Engineer: The target is a NIPSNAP domain-containing protein from Bacilli: MEVRLTKYRIKEGKSKRVDEWMDMLNENMDKVLIILKNENLYVETMFREKSSDGEFLYWYAIKGREVEVELTEEETNNKNEIIKKHMEFWEECIVPEEQPVINTEVVMIPKNIQEKMN
The starting binder is a nanobody, numbered sequentially along its chain: QVQLVESGGGLVQPGGSLRLSCAASGSVSFSLSRGWYRQAPGEQRESVASMNFKGKAKYADSVKGRFTISRDNAKNTVALQMNSLKPEDTAVYYCHALIFQLMTPSDYWGQGTQVTVSS

Backbone model:
């Protein structure tokens, strides 16, 4: 199990496009959840911060071991559509090469919940 | 799972040419970038050339004008044409892909192919 937090800088002037990006993910949550299962991601949460230093998107994830998941043709097409849109937003909105992984100090997950993640 | 396999390395004289190829299997249709790194003995691995998903290429200053990266989406391959090779280009060349899972990209690497430029 891997717990990770990554900070990404949003390009100047792209705040409204990031709103549209988040709307796209929320409006397609059923398809997003299939992708998370395929990637063995238990939790993925995004946070946005505006400060004097800029605007940032934080990616928090809890990932298990990589597994192969067999998808139907329809599930594959839906996954491809969502990932393509996601990649387009990423390239438009995220400043490249500024991806510092934030150090994980302590992971506190109750035992009964942790057992469901492995 | 994604696998990257390089081919085309070898021994060549200064001024010569080589073409490296990288075949990919698995889910590389969502690559944010594909490219090439190299590492000489005792040195850090360095970027040589990359191409983003829109087809825009970037090159290290040391190879600009001599190396050309290209992509064949139908064959799921990325190639590096290396012309006017110099002894300084001697290194193990690694195919690289930055593959976008839903929220974050992950790096994938090939096994490496040796390029030796020597008289």

Analyst: All structures and binding effects here are computed, not measured.

Engineer: Does N52Q+F53N+F100Q+Y108W damage the interface?

Analyst: Yes, binding is predicted to suffer badly. In the starting binder, Phe53 lies against target Met87, Glu88 and Glu91, and Phe100 against His86, Met87 and Trp90. The mutant cannot be placed reliably, plausibly because polar amides replace both rings covering that helix. The start remains the working design.

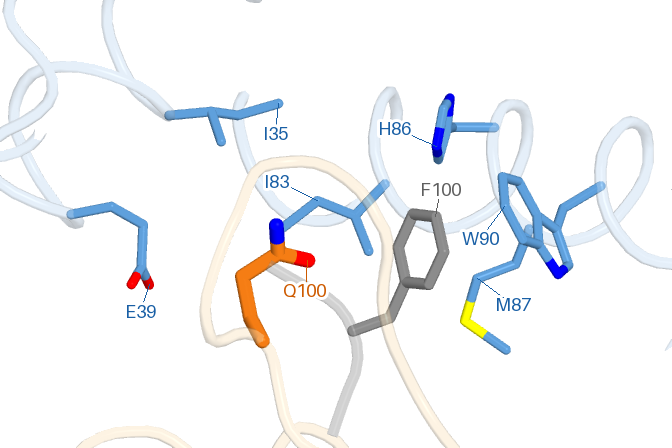
F100Q near target His86, Met87 and Trp90, with the old side chain gray, the new one orange and target residues blue. Here and below, any dashes link polar atoms that lie close in one sampled model; the text goes by what most predictions agree on, which may be fewer bonds.

Engineer: I'm thinking about S31G+F53E+F100G. Worth it?

Analyst: Probably not; predicted binding falls steeply, with no dependable pose. The same two rings disappear. Glycine offers no side chain in return, and binder Glu53 may repel target Glu88 and Glu91.

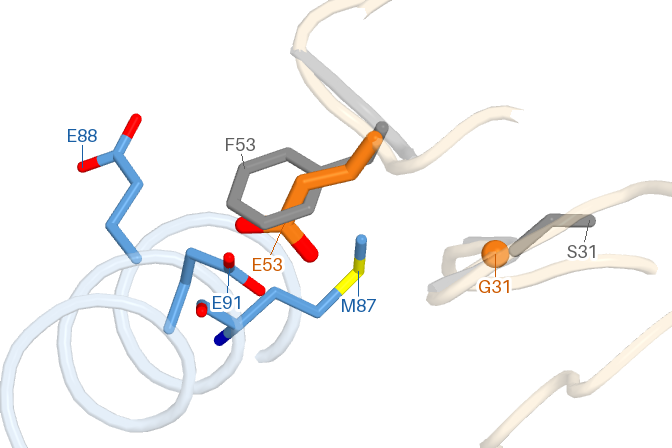
F53E and S31G laid onto the earlier pose, beside target Met87, Glu88 and Glu91.

Engineer: Would it bind better or worse after K54L+F100D?

Analyst: Far worse, the prediction says, and its placement is again uncertain. Binder Lys54 has no lasting contact, so I suspect Asp100, which would bring a charge against the nonpolar side chains of target Met87 and Trp90.

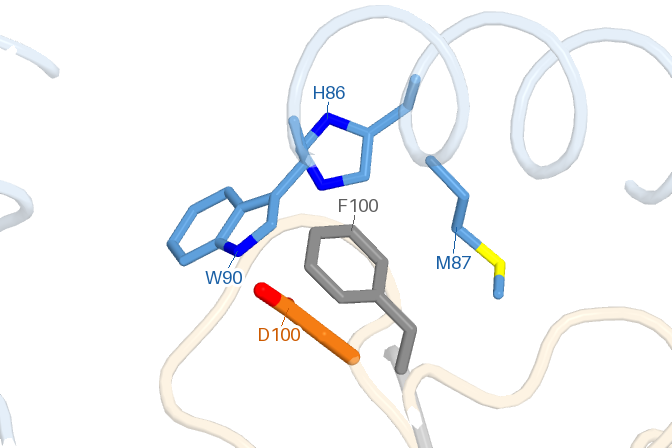
F100D beside target His86, Met87 and Trp90.

Engineer: Does binding get worse or better with Q101R+L102Y?

Analyst: Much better, as modelled. In CDR3, Gln101 touches target Glu39 and hydrogen-bonds to Lys63, whereas Arg101 forms salt bridges with Glu39 and Glu66. Binder Leu102 meets target Ile35 and His86; Tyr102 instead rests on Glu39, Leu41 and Lys63 and hydrogen-bonds to Arg4. Charge pairing and broader packing may both help. This becomes the working design.

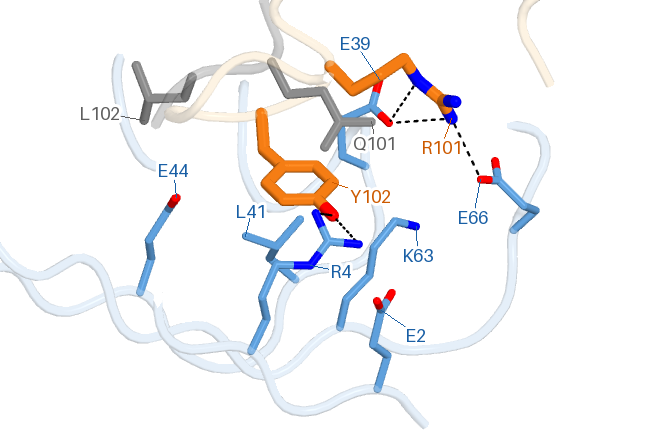
Q101R and L102Y among target Arg4, Glu39, Leu41, Lys63 and Glu66.

Engineer: With F100I+M103L, would you call it a stronger or weaker binder?

Analyst: Neither; predicted binding is comparable. Binder Ile100 keeps target His86 and Met87 and trades Trp90 for Ile83. Binder Leu103 loses methionine's reach to target Leu25 and Ile35, while a new salt bridge from binder Lys54 to target Glu88 may compensate. Neither edit is kept.

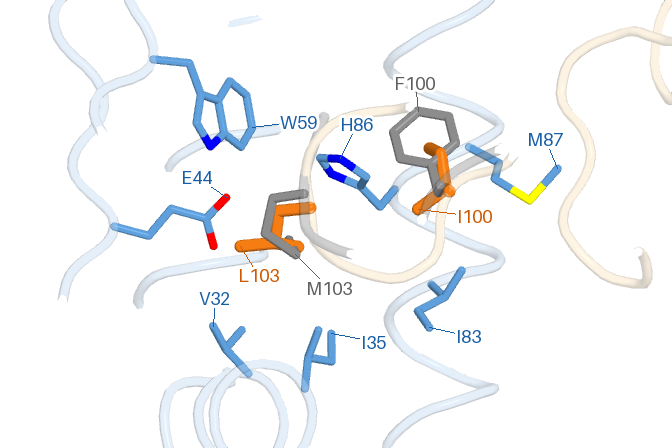
F100I and M103L near target Ile35, Trp59, Ile83 and His86.

Engineer: Does K54Q+M103F+T104N reduce affinity?

Analyst: No, it raises predicted affinity. Binder Phe103 retains methionine's contacts with target Leu25 and Ile35 and adds Val32, Leu36, Ile82 and Ile83, apparently filling a hydrophobic pocket more fully. Where binder Thr104 only packs, Asn104 hydrogen-bonds to target Thr6 and Tyr8. Binder Gln54 has no stable partner. All three edits enter the working design.

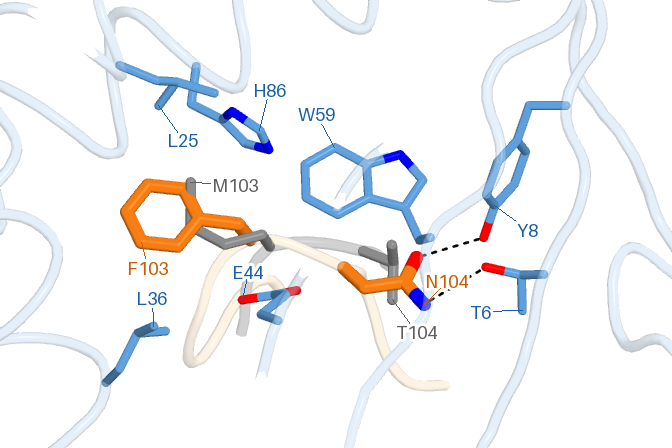
M103F and T104N among target Thr6, Tyr8, Leu25 and Leu36.

Engineer: Can you tell me whether Y102A+S106E harms the interface?

Analyst: No, a benefit is predicted. Binder Ala102 gives up tyrosine's packing against target Glu44 and Lys63, but keeps Leu41 and bonds to Glu39 through its backbone. Binder Glu106, unlike the unengaged serine, forms a salt bridge with target Lys63, despite the like charge of nearby Glu66. Removing the ring may free that lysine for pairing. Both edits carry forward.

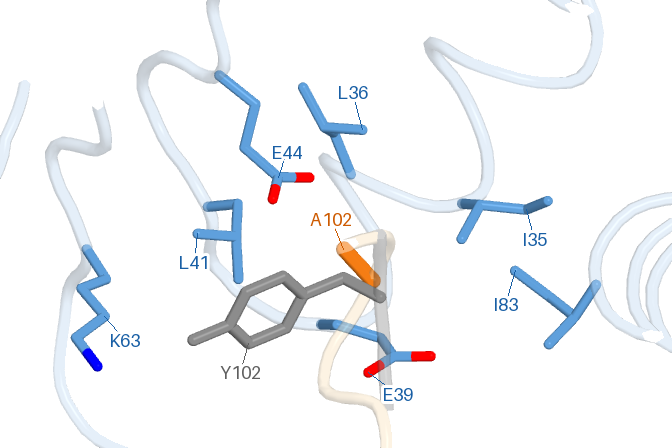
Y102A beside target Glu39, Leu41, Glu44 and Lys63.

Engineer: Is F30Q+N104M worth making?

Analyst: Not for binding; no change is expected. Binder Gln30 loses the ring's contacts with target Asn80 and Met87 but hydrogen-bonds to Lys79. Binder Met104 exchanges the hydrogen bond to target Tyr8 for packing against Arg4. The trades seem to cancel, and the working design stands.

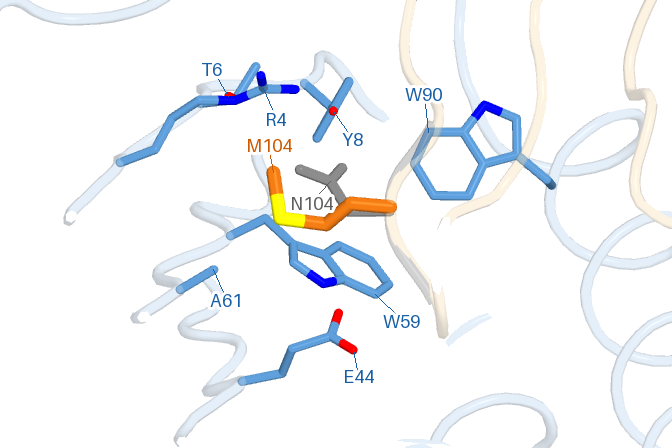
N104M near target Arg4, Tyr8 and Trp59.

Engineer: Better or worse after F103Y+N104S?

Analyst: Worse, by prediction, so neither stays. Binder Tyr103 occupies the same pocket and hydrogen-bonds to the backbone of target Val32, while binder Ser104 loses the bond to target Tyr8. Burying a hydroxyl may cost more than its bond repays, though either edit could be responsible.

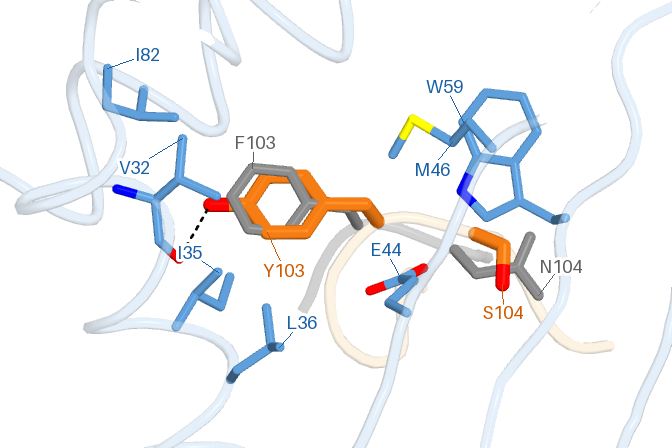
F103Y and N104S among target Val32, Leu36, Glu44 and Trp59.

Engineer: Which way does binding move with S29E+F30G+F100I+P105A?

Analyst: Most likely neither way, according to the prediction. Binder Gly30 surrenders the ring's packing on target Lys79, Asn80, Ile83 and Met87, and binder Glu29 only grazes Asn80. Binder Ile100 and Ala105 keep their predecessors' partners, including target Trp90, so smaller nonpolar groups seem adequate there. The working design is unchanged.

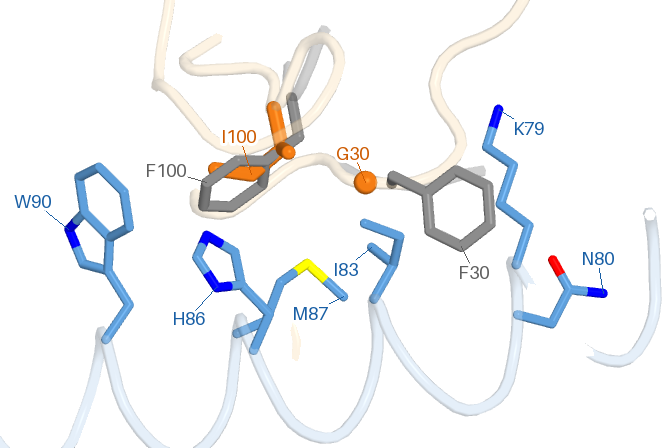
F100I and F30G along target Lys79, Ile83, Met87 and Trp90.

Engineer: Would F103W+N104L make a stronger or weaker binder?

Analyst: Much weaker, as computed. Binder Trp103 reaches nearly the same pocket residues as phenylalanine, and Leu104 touches target Tyr8 without asparagine's hydrogen bond. The larger ring may crowd the pocket, but the contacts don't explain so large a drop.

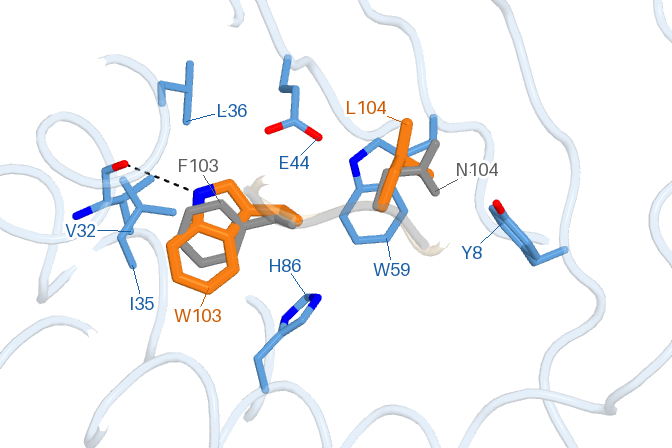
F103W and N104L among target Tyr8, Val32, Ile35 and Trp59.

Engineer: Does S29E+S31T+F100I+P105A lower affinity?

Analyst: No, modelled affinity rises, and this becomes the working design. Binder Ile100 keeps target His86 and Trp90, while binder Leu32 picks up target Met87. Binder Ala105 stays on target Trp90, and binder Glu29 and Thr31 only skim the surface. This differs from the earlier neutral mutant with S29E by retaining Phe30 and adding Thr31. The ring's packing is a plausible advantage, but the two aren't separated.

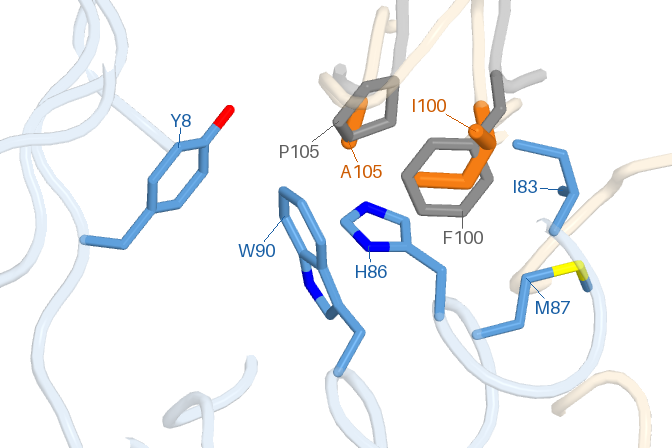
F100I and P105A beside target His86, Met87 and Trp90.

Engineer: Would R101N+N104L damage the interface?

Analyst: No, binding is expected to hold. Binder Asn101 loses the salt bridge to target Glu66, but binder Glu106 gains one to target Arg4. Binder Leu104 leaves target Tyr8 and adds Arg4, Leu41 and Ala61. The edits aren't kept, but tolerance of leucine here points toward Trp103 as the problem in F103W+N104L.

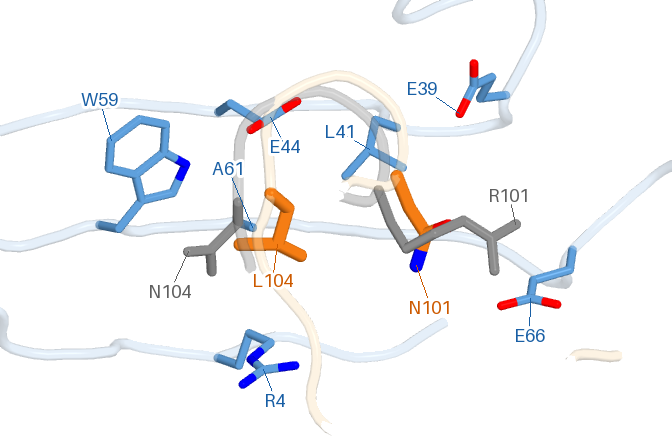
R101N and N104L near target Arg4, Leu41, Ala61 and Glu66.

Engineer: What about F30G+F103L? Worth it?

Analyst: Probably not; binding is predicted to fall. Binder Leu103 keeps its backbone hydrogen bonds but no longer reaches target Val32, Leu36, Ile82 or Ile83. Binder Gly30 loses most of its helix contact, and Glu106 loses its bridge to target Lys63. An underfilled pocket probably contributes.

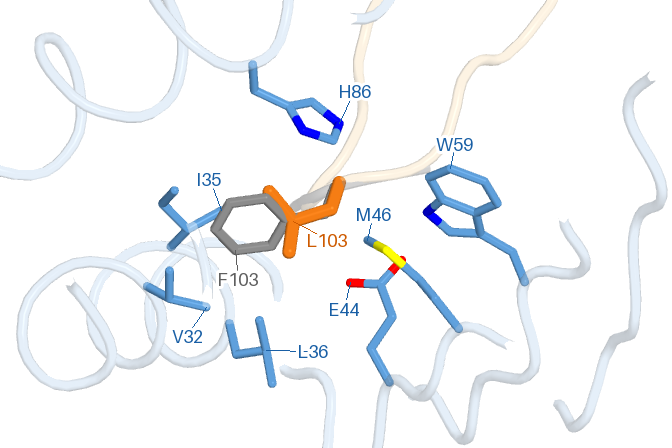
F103L among target Val32, Ile35, Leu36 and Met46.

Engineer: Would it bind better or worse after F30Y+N52D+F53E+I100H?

Analyst: Far worse, in the prediction. Binder Asn52 hydrogen-bonds to target Glu91, and binder Phe53 covers target Met87, Glu88 and Glu91. The acidic replacements lose all of this, plausibly through repulsion. Binder Tyr30 retains only target Met87, and a hydrogen bond from binder His100 to target His86 doesn't rescue the mutant.

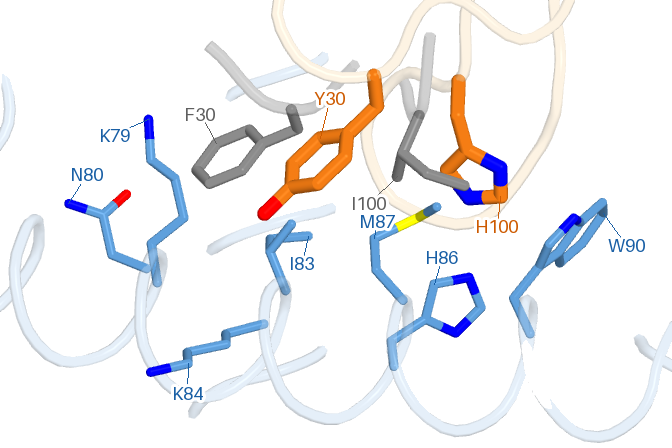
I100H and F30Y along target Ile83, His86, Met87 and Trp90.

Engineer: Does binding improve or worsen with L98F+A102G?

Analyst: Neither, as modelled. Binder Phe98 reaches target Trp90 and Gln99, which leucine doesn't, while binder Gly102 loosens alanine's hold on target Glu39 and Leu41. Gain and loss may balance, and the working design stays.

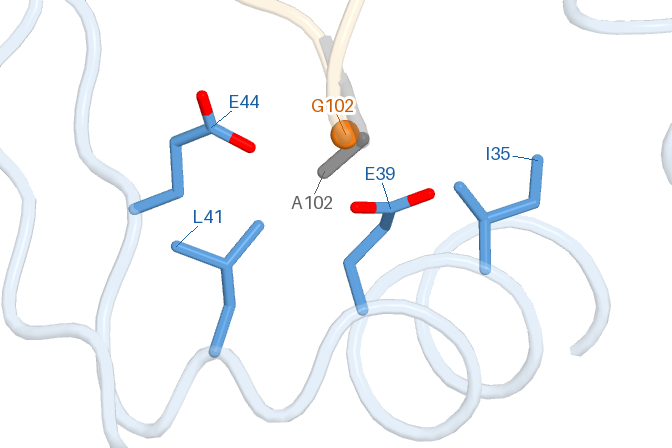
A102G beside target Ile35, Glu39, Leu41 and Glu44.

Engineer: With K58R+L98I, is the result stronger or weaker?

Analyst: It is predicted to be comparable, so neither edit is adopted. Binder Arg58, like lysine, merely brushes target Pro96, and binder Ile98 is as unengaged as leucine. Conservative changes at the rim seem to matter little.

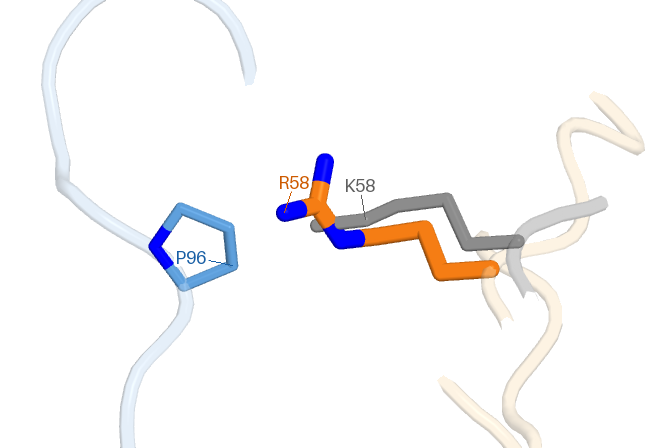
K58R near target Pro96.

Engineer: Does I100V+A102N reduce affinity?

Analyst: Yes, predicted affinity drops sharply. Binder Val100 loses isoleucine's firm packing on target His86 and Trp90. Binder Asn102 still meets target Glu39 and Leu41, but backbone bonds from binder Phe103 to target Trp59 and binder Asn104 to target Glu44 vanish. Valine may be too short, or asparagine may shift the loop.

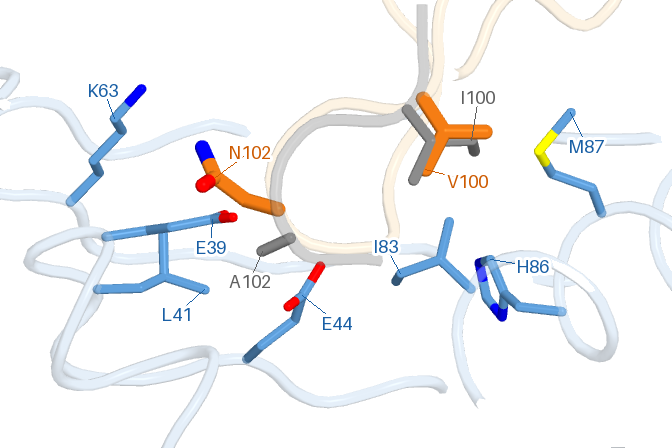
I100V and A102N among target Glu39, Leu41, His86 and Met87.

Engineer: Which design comes out best overall?

Analyst: The one carrying S29E+S31T+K54Q+F100I+Q101R+L102A+M103F+T104N+P105A+S106E, predicted to bind far better than the start, with a confidently modelled interface: QVQLVESGGGLVQPGGSLRLSCAASGSVEFTLSRGWYRQAPGEQRESVASMNFQGKAKYADSVKGRFTISRDNAKNTVALQMNSLKPEDTAVYYCHALIIRAFNAEDYWGQGTQVTVSS

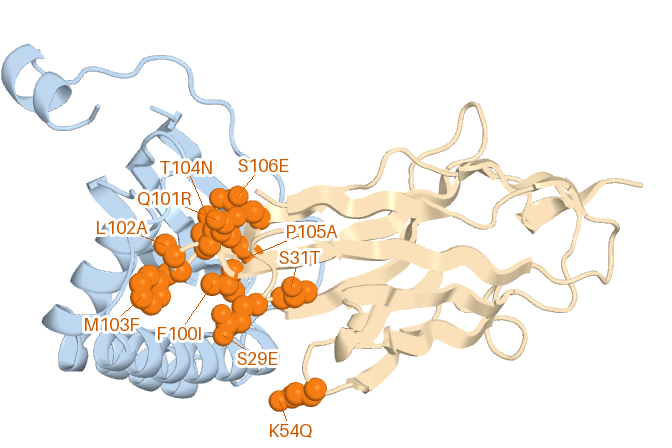
The final complex, with the target pale blue, the binder pale orange and side chains that differ from the start as orange spheres.

Engineer: What does this target want from a binder?

Analyst: The edits come in groups, so individual roles are inferred. The predictions favor a CDR3 built around Phe103, its ring in the pocket lined by target Leu25, Val32, Ile35, Leu36, Ile82 and Ile83, and its backbone bonded to Glu44, Trp59 and His86. They also favor nonpolar cover along the target helix bearing Met87 and Trp90, from binder Phe30, Leu32, Phe53 and isoleucine or phenylalanine at 100. Alanine suffices at binder 102 and 105.

Around that core, the favored polar pairs are binder Asn52 with target Glu91, Arg101 with Glu66, Asn104 with Tyr8, and Glu106 with Lys63, although 101 and 104 accept substitutes when other contacts appear. The predictions argue against acids at binder 52 and 53, polar or undersized residues at 100, and exchanging Phe103 for leucine, tyrosine or tryptophan.